# A nanobody against an archaeal PUA domain

The target is the PUA domain of probable tRNA pseudouridine synthase B from Korarchaeum cryptofilum.

Target sequence: LPKIYVKDSAVASLTHGASLKVKGICSLSRGIKKGSIVALMTLKGELIAIGRALMDFDEMLSADSGVAASIERVIM

Starting nanobody, numbered sequentially along the chain: EVQLVESGGGVVQPGGSLRLSCAASGFASPGGIMYWYRQAAGIERELIASITYGGNAIYVDSVKGRFTISRDNSENTMYLQMNSLRAEDTGLYYCARKSSDSDSYSGEPDYWGQGTLVTVSS

Computed backbone of the complex, before any changes:
Amino acid sequence: LPKIYVKDSAVASLTHGASLKVKGICSLSRGIKKGSIVALMTLKGELIAIGRALMDFDEMLSADSGVAASIERVIM
Amino acid sequence: EVQLVESGGGVVQPGGSLRLSCAASGFASPGGIMYWYRQAAGIERELIASITYGGNAIYVDSVKGRFTISRDNSENTMYLQMNSLRAEDTGLYYCARKSSDSDSYSGEPDYWGQGTLVTVSS
Repeated sequence: LPKIYVKDSAVASLTHGASLKVKGICSLSRGIKKGSIVALMTLKGELIAIGRALMDFDEMLSADSGVAASIERVIM
Repeated sequence: EVQLVESGGGVVQPGGSLRLSCAASGFASPGGIMYWYRQAAGIERELIASITYGGNAIYVDSVKGRFTISRDNSENTMYLQMNSLRAEDTGLYYCARKSSDSDSYSGEPDYWGQGTLVTVSS
């Protein structure tokens, strides 16, 4: 799966099923498209959740704000 | 009148470091998101990092932990600190910027520099 590595500050909200905001992203895989299933990861590489991308790769890196992914299933 | 001028490129050995700069001038507002792209020979330019006016940085995962993007808003300058350079990092590095106003779609940045060449070779 394509991966999105999130900031420490975003982890708690994701474990409660909140959507991932763009400002919570640290780094991400190329090739993410809208609707892609993505792995949301801690910076240590631990899987937090499976999400669905609401933005593509370029949008996630380009946007100042907004919802990057919704949560499909919390793992952590 | 709007200009983005990159500098700091050069030839470096694998494992080495370089710091790129991008000086911005002529913009009505300093607030736009700034970007680093790179282009290796024979392939399309690729977005590698972005930074907002407030300092929020996002990277492609292949450079995470090796590159650090930063900006000095008082000097209208953006930087890319590149550490642990690899042969695959060789390419022309472009500074780019979107306008500070709304962007209705995620198309390419509005403004581009001419690029600075980074060569990583033994």

All structures and outcomes here are predictions from a structural model, plausible but untested by experiment.

## CDR3 and its neighbouring loops

Trial 1 is p.Asp103Tyr + p.Tyr105Arg + p.Gly107Val. According to the prediction, it makes the binder far worse at holding the target. Of these CDR3 residues, only Tyr105 originally reaches the target, grazing its Glu59. Arginine might seem a good partner for that acid, but the variant cannot be placed reliably, and the old contacts do not explain why.

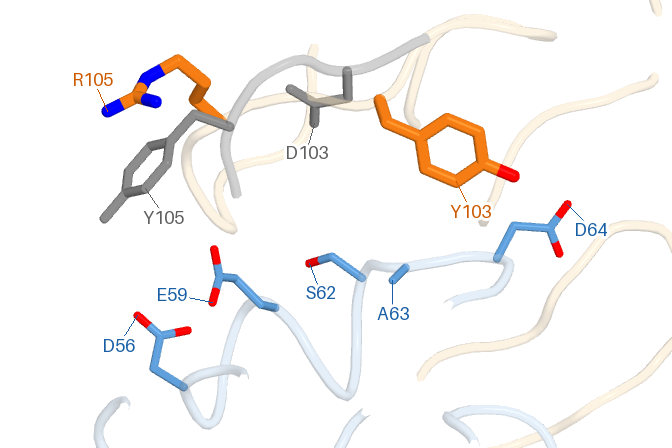
The edits p.Asp103Tyr + p.Tyr105Arg are overlaid on the earlier pose, with old side chains gray, new ones orange, and target residues, including Glu59 and Ser62, blue. The close-ups each come from a single predicted structure, whose polar contacts are dashed; some don't hold up in repeat predictions, and the text doesn't count them.

Trial 2 is p.Asn56Trp + p.Tyr105Thr. Its predicted affinity trails far behind that of the running best, still the starting design. In CDR2, Asn56 hydrogen-bonds to target Lys7. Tryptophan is much larger and lacks an oxygen to accept that bond, which may be why no dependable complex emerges, though the CDR3 edit could contribute.

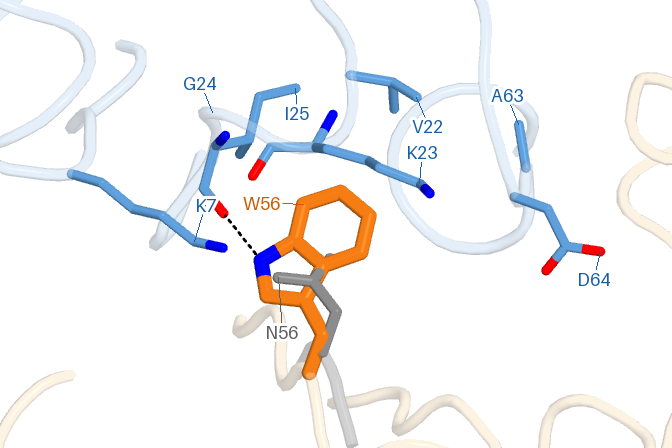
The edit p.Asn56Trp is shown near target Lys7, Lys23 and Asp64.

Trial 3 sets p.Ala28Thr + p.Ser99Ala + p.Ser106Ala against the running best, and the advantage in predicted binding goes to the variant. Binder positions 28 in CDR1 and 99 in CDR3 have no lasting target contact before or after, while 106 merely gives up a light touch on target Ser62. The contacts do not explain the gain; an effect on loop shape is possible. All three edits are carried forward.

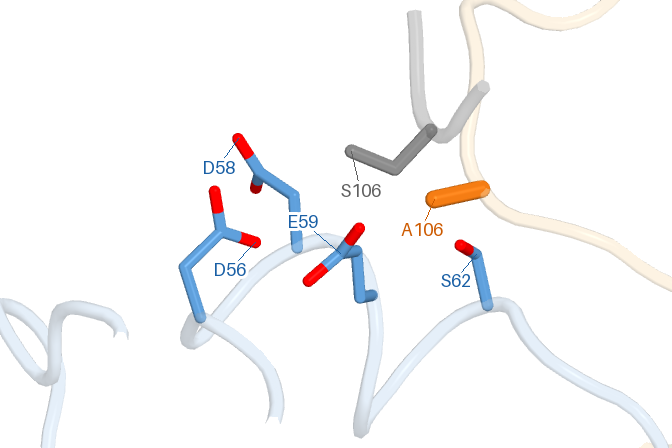
The edit p.Ser106Ala is shown near target Asp58, Glu59 and Ser62.

Trial 4, p.Ile33Ser + p.Asn56Ser + p.Gly107Leu, is predicted to leave the binder much less able to hold the target. In the running best, CDR1's Ile33 rests against target Ala63 and Asp64. Serine would offer less nonpolar surface there, and at binder position 56 it may be too short to reach target Lys7. With no reliable placement, neither effect can be separated from that of the new CDR3 leucine.

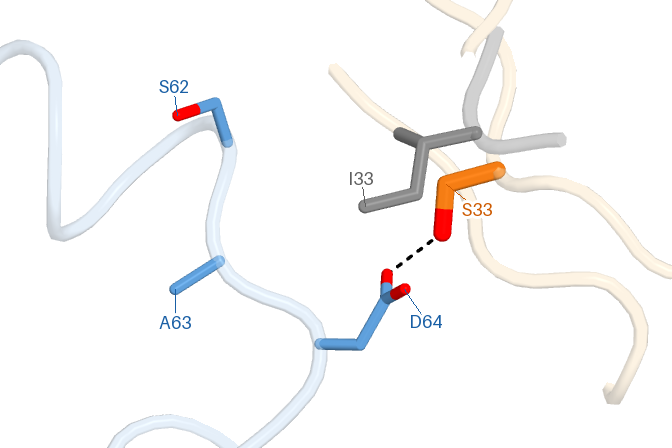
The edit p.Ile33Ser is shown with target Ser62, Ala63 and Asp64.

Trial 5 is p.Asn56Tyr + p.Tyr59His + p.Gly107Arg. The computed affinity falls far below that of the running best, and the binding geometry is uncertain. CDR2's Tyr59 normally pairs its backbone with those of target Cys26 and Leu28, as histidine could also do in principle. Losing the amide at binder position 56, or glycine's flexibility at 107, may therefore matter more.

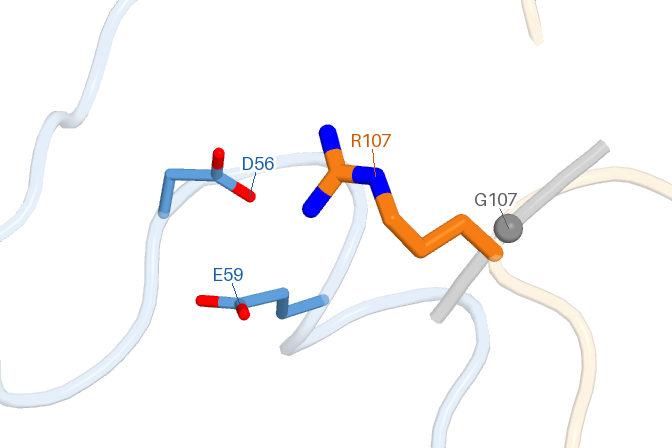
The edit p.Gly107Arg is overlaid on the earlier pose near target Asp56 and Glu59.

Trial 6 compares p.Asn56Leu + p.Ser104Pro with the running best, and modelled binding strongly favors the running best. The variant finds no convincing position on the target. Leucine is close to asparagine in size but cannot hydrogen-bond to target Lys7 through its side chain, suggesting that polarity matters. Binder Ser104 has no stable contact to lose, although proline could reshape CDR3.

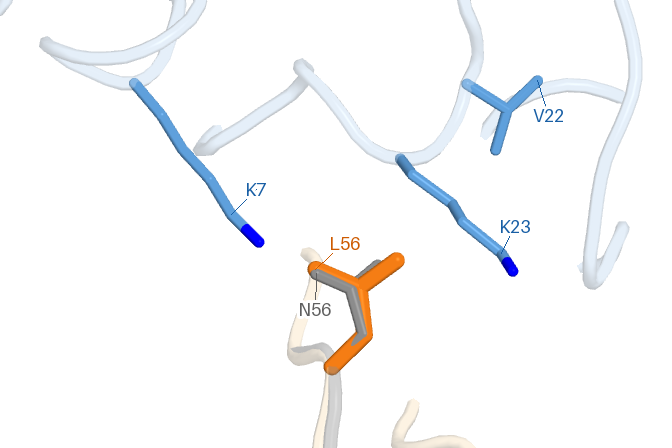
The edit p.Asn56Leu is overlaid on the earlier pose near target Lys7, Val22 and Lys23.

Trial 7 is p.Ala106Ser + p.Gly107Val. By the prediction, the binder's hold becomes far weaker. Neither original residue steadily touches the target, and the variant's placement is unresolved, so contacts offer no explanation. Because Ser106 simply restores the starting residue, suspicion falls on valine, whose branched side chain may restrict this version of CDR3.

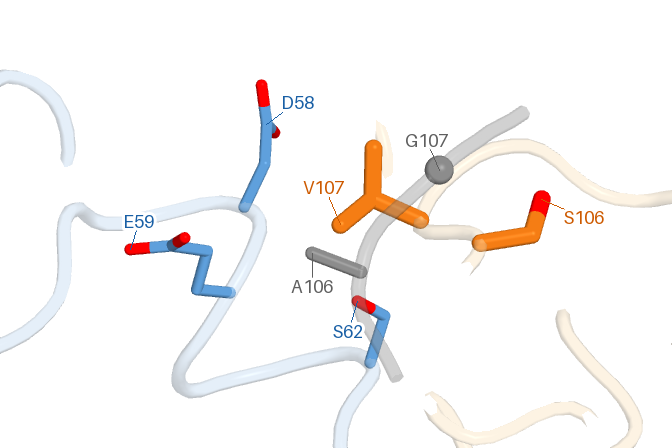
The edits p.Ala106Ser + p.Gly107Val are overlaid on the earlier pose near target Asp58, Glu59 and Ser62.

## CDR1 and CDR2 beside the target's strand and loops

Trial 8 is p.Thr52His + p.Tyr59Trp + p.Ala106Tyr. Its predicted affinity trails that of the running best. In CDR2, His52 keeps threonine's contact with target Asp64 and adds a hydrogen bond, while Trp59 retains the backbone pairing and leans on target Cys26. Binder Tyr106 newly reaches target Glu59.

Elsewhere, however, binder Ile58 leaves target Ile25, and binder Ile33 trades target Asp64 for Ser62. The hydrogen bond from binder Tyr35 also moves from that serine's backbone to its side chain. New contacts at edited positions can evidently accompany a poorer fit overall.

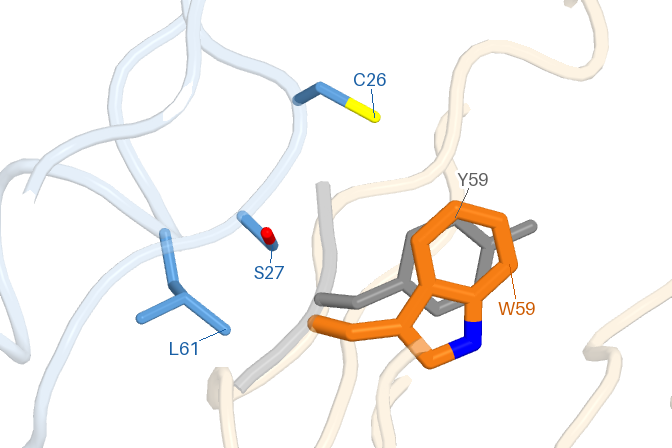
The edit p.Tyr59Trp is shown with target Cys26, Ser27 and Leu61.

Trial 9 pits p.Ile33Trp + p.Asn56Trp + p.Ser104His against the running best, which keeps a large advantage in predicted binding. No trustworthy complex is obtained. The tryptophans replace residues already touching target Ala63, Asp64 and Lys7, so crowding is a reasonable inference. Histidine replaces a serine with no regular partner on the target.

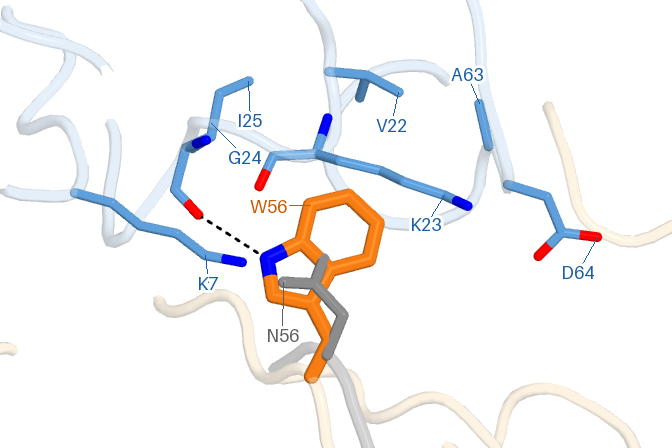
The edit p.Asn56Trp is shown near target Lys7, Ala63 and Asp64.

Trial 10, p.Tyr35Gln + p.Asn56Leu + p.Tyr59Val, makes the binder far worse at holding the target in the model. CDR1's Tyr35 ordinarily lies against target Ser62 and hydrogen-bonds to its backbone. Glutamine lacks the ring and the reach, and leucine again removes the partner of target Lys7. These losses may explain the lack of a well-defined complex, while the role of binder Val59 remains unknown.

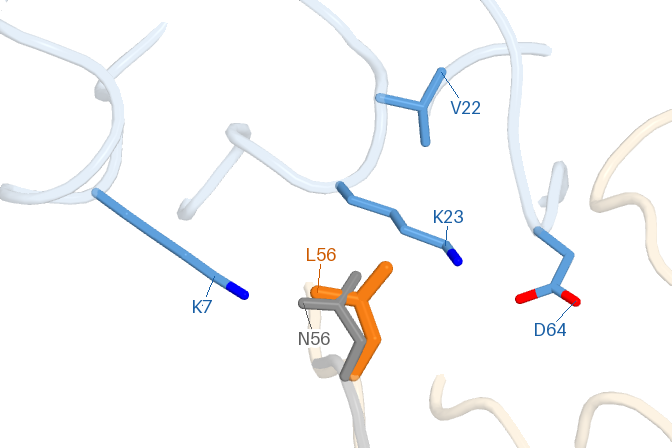
The edit p.Asn56Leu is overlaid on the earlier pose near target Lys7, Lys23 and Asp64.

## CDR3 and the target helix

Trial 11 is p.Ala106Ser + p.Gly107Tyr. The expected affinity is lower than that of the running best. Binder Ser106 makes no lasting contact, but Tyr107, unlike glycine, reaches the target helix, touching Asp58 and bonding to Ser62 through its own backbone. Binder Ile33 and Asp61 also gain contacts, while Tyr35 loses its hydrogen bond to target Ser62, a possible cost. This variant differs from trial 7 only at binder position 107, so tyrosine is better tolerated than valine in this loop.

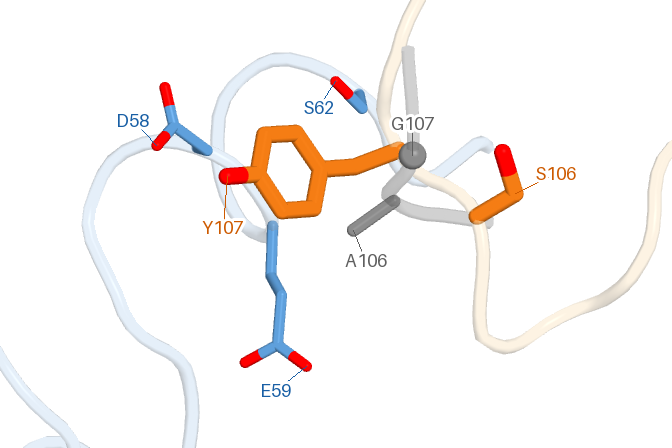
The edits p.Ala106Ser + p.Gly107Tyr are shown with target Asp58, Glu59 and Ser62.

Trial 12 sets p.Tyr53Val + p.Tyr105Gly + p.Gly107Thr against the running best, and predicted binding favors the variant by a wide margin. Position 53 in CDR2 has no steady contact either way, and binder position 105 loses its faint contact with target Ser62 and Ala63. Binder Thr107 now nestles against target Asp58, Glu59 and Ser62, a polar surface that plausibly suits a small side chain with a hydroxyl.

Binder Ile33 shifts from target Asp64 to Ser62, binder Tyr35 switches its bond to that serine's side chain, and framework Leu47 gains target Phe57. Threonine is the visible addition, but the new glycine may help CDR3 settle, so no edit earns sole credit. All three are carried forward.

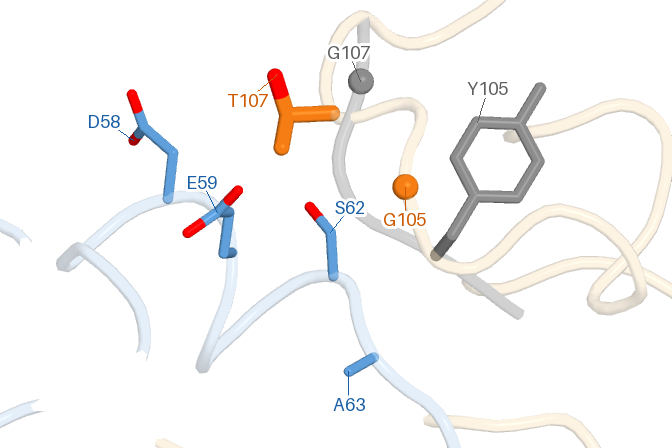
The edits p.Tyr105Gly + p.Gly107Thr are shown with target Asp58, Glu59, Ser62 and Ala63.

## Around target Lys7 and Leu61

Trial 13 is p.Asn56Met + p.Tyr59His + p.Ala106Leu. According to the prediction, it greatly weakens the binder's hold, leaving no credible bound arrangement. Methionine is flexible but a poor substitute for the amide facing target Lys7. That fits earlier results, although the histidine beside the target strand and the leucine at a noncontacting CDR3 position may contribute.

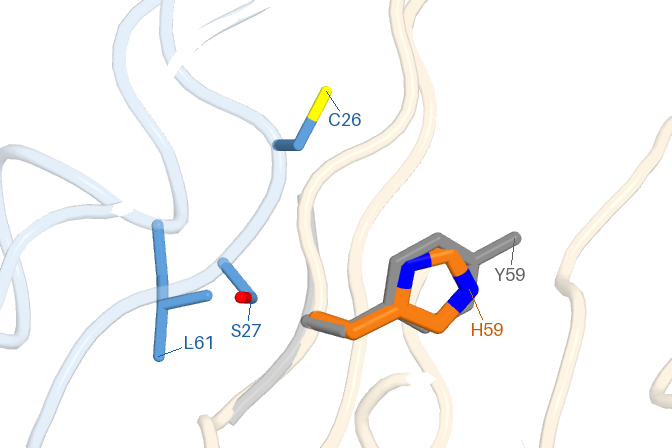
The edit p.Tyr59His is shown with target Cys26, Ser27 and Leu61.

Trial 14 is p.Ser50Leu + p.Ala106Lys. Its modelled affinity falls far short of that of the running best. CDR2's Ser50 sits against target Leu61 and hydrogen-bonds to its backbone, whereas binder Ala106 has no regular contact. Leucine removes the hydroxyl and adds bulk where the chains approach closely. A clash is plausible, but the variant's position is too uncertain to show one.

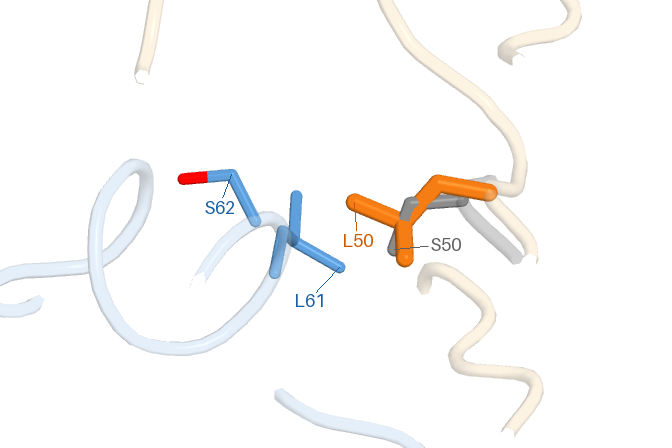
The edit p.Ser50Leu is shown with target Leu61 and Ser62.

Trial 15 compares p.Ile33Met + p.Asn56Gln + p.Thr107Leu with the running best, which comes out far ahead in computed binding. Binder Met33 keeps isoleucine's contacts and adds target Asp64, but binder Gln56 only brushes target Lys7 and Lys23, without the hydrogen bond. Binder Leu107 retains only Glu59 on the target helix. Framework Leu47 loses target Phe57, and binder Tyr35 returns to the backbone of target Ser62. Glutamine carries the same amide as asparagine, so side-chain length appears to matter for the bond to target Lys7.

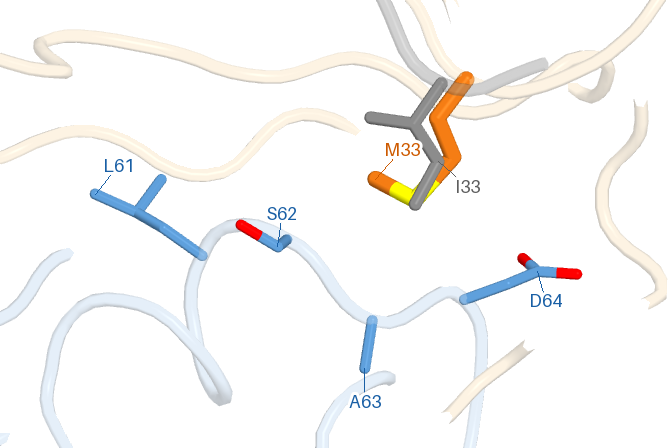
The edit p.Ile33Met is shown with target Ser62, Ala63 and Asp64.

## Around target Ser62

Trial 16, p.Ser29Asp + p.Ser104Pro, is predicted to make the binder better at holding the target. Position 29 in CDR1 remains without a stable contact, and binder Pro104 makes a new, glancing one with target Ser62. The unedited Lys98 in CDR3 now hydrogen-bonds to that serine's backbone. Proline restricts backbone motion and may organize the loop for this bond, though the aspartate could also help. Both edits are carried forward. Proline's acceptance here points toward p.Asn56Leu as the problem in trial 6, although CDR3 has since changed.

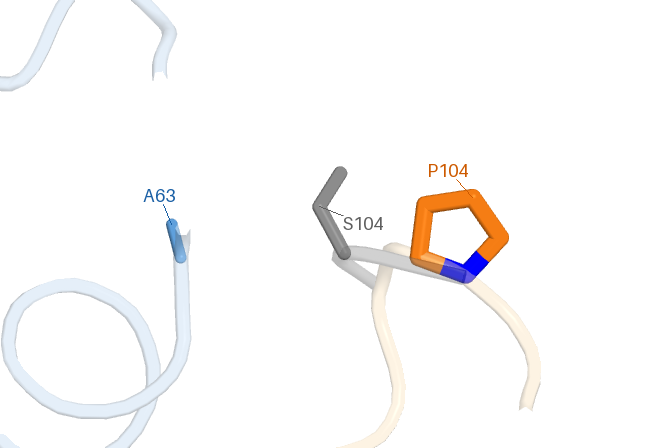
The edit p.Ser104Pro is shown near target Ala63.

Trial 17 is p.Tyr59Lys + p.Thr107Gln. Its predicted affinity lags far behind that of the running best. Binder Lys59 preserves the backbone pairing with target Cys26 and Leu28, but binder Gln107 keeps only target Asp58, losing Glu59 and Ser62. Binder Tyr35 and Lys98 lose their hydrogen bonds to target Ser62, and binder Ile33 leaves target Ala63. The losses cluster around the helix, suggesting that the longer glutamine fits poorly, without clearing the lysine.

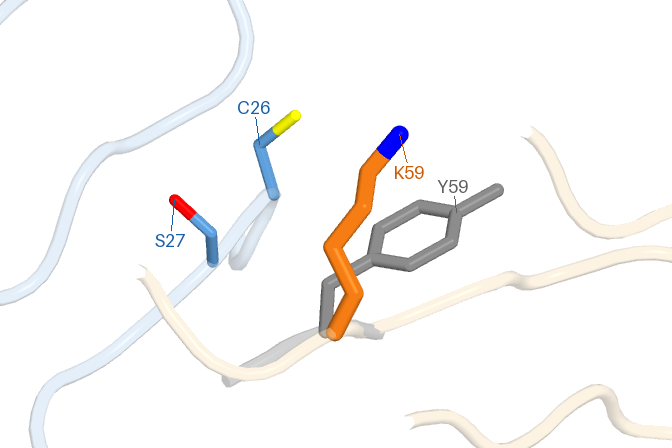
The edit p.Tyr59Lys is shown with target Cys26 and Ser27.

Trial 18 weighs p.Val53Tyr + p.Ala99Gly + p.Thr107Val against the running best, and predicted binding heavily favors the running best. Binder positions 53 and 99 still lack steady contacts, and Val107 touches the same helix residues as threonine. The visible loss is the bond from binder Lys98 to target Ser62. Valine swaps threonine's hydroxyl for a methyl, which may suit this polar patch less, but a loop loosened by glycine or the restored tyrosine could also be responsible.

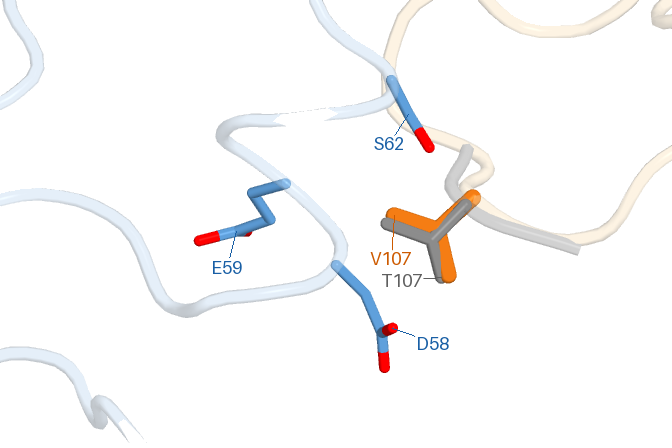
The edit p.Thr107Val is shown with target Asp58, Glu59 and Ser62.

## CDR2 against target Ile25 and Leu61

Trial 19 is p.Ser50Ile + p.Asn56Gln + p.Ile58Leu. In the prediction, the binder holds the target far less well and has no clear docking position. Binder Ile58 normally fits against the hydrophobic target residues Ile25 and Leu61, and leucine branches differently. Alongside that change, binder position 50 loses its small hydroxyl side chain and the amide at 56 is extended. Any of these could disturb the fit.

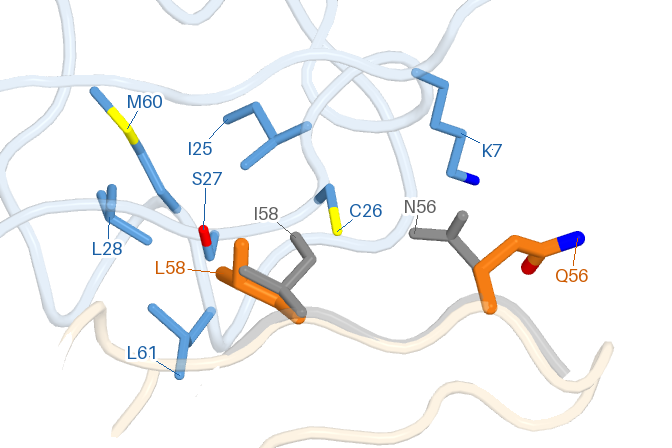
The edits p.Asn56Gln + p.Ile58Leu are overlaid on the earlier pose near target Lys7, Ile25 and Leu61.

## The whole interface

The overall best is the design from trial 16, predicted to bind far better than the start. It carries p.Ala28Thr + p.Ser29Asp + p.Tyr53Val + p.Ser99Ala + p.Ser104Pro + p.Tyr105Gly + p.Ser106Ala + p.Gly107Thr.

Final sequence: EVQLVESGGGVVQPGGSLRLSCAASGFTDPGGIMYWYRQAAGIERELIASITVGGNAIYVDSVKGRFTISRDNSENTMYLQMNSLRAEDTGLYYCARKASDSDPGATEPDYWGQGTLVTVSS

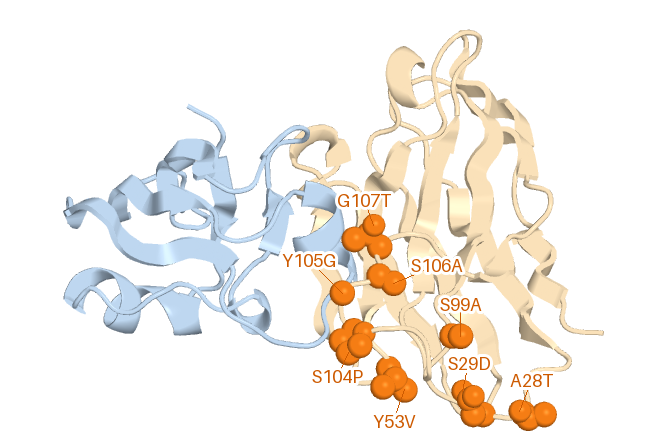
The final complex is shown with the target pale blue, the binder pale orange and side chains that differ from the start as orange spheres.

The predictions favor keeping the binder's original contacts in CDR2: a small hydrogen-bonding Ser50 at target Leu61, the short amide of Asn56 at target Lys7, and hydrophobic Ile58 at target Ile25 and Leu61. Binder Thr52 meets target Asp64, and binder Tyr59 pairs with the target strand through its backbone. In CDR1, they favor nonpolar Ile33 and aromatic, hydrogen-bonding Tyr35 around target Ser62.

The framework also carries much of the modelled interface, though no trial varies it. Its Glu46 forms a salt bridge with target Arg30, its Leu47 and Val60 cover target Phe57, and its Asp61 and Lys64 engage the target strands around Tyr5 and Ser27.

At the target helix, the predictions favor a compact, polar threonine at binder position 107, in a CDR3 that includes Pro104 and Gly105 and lets Lys98 reach target Ser62. They disfavor variants that replace binder Asn56, put bulk at position 50, or give up hydrogen bonds to target Ser62 while adding contacts elsewhere. Since every trial combines edits, these preferences are firmer for the combinations than for any single residue.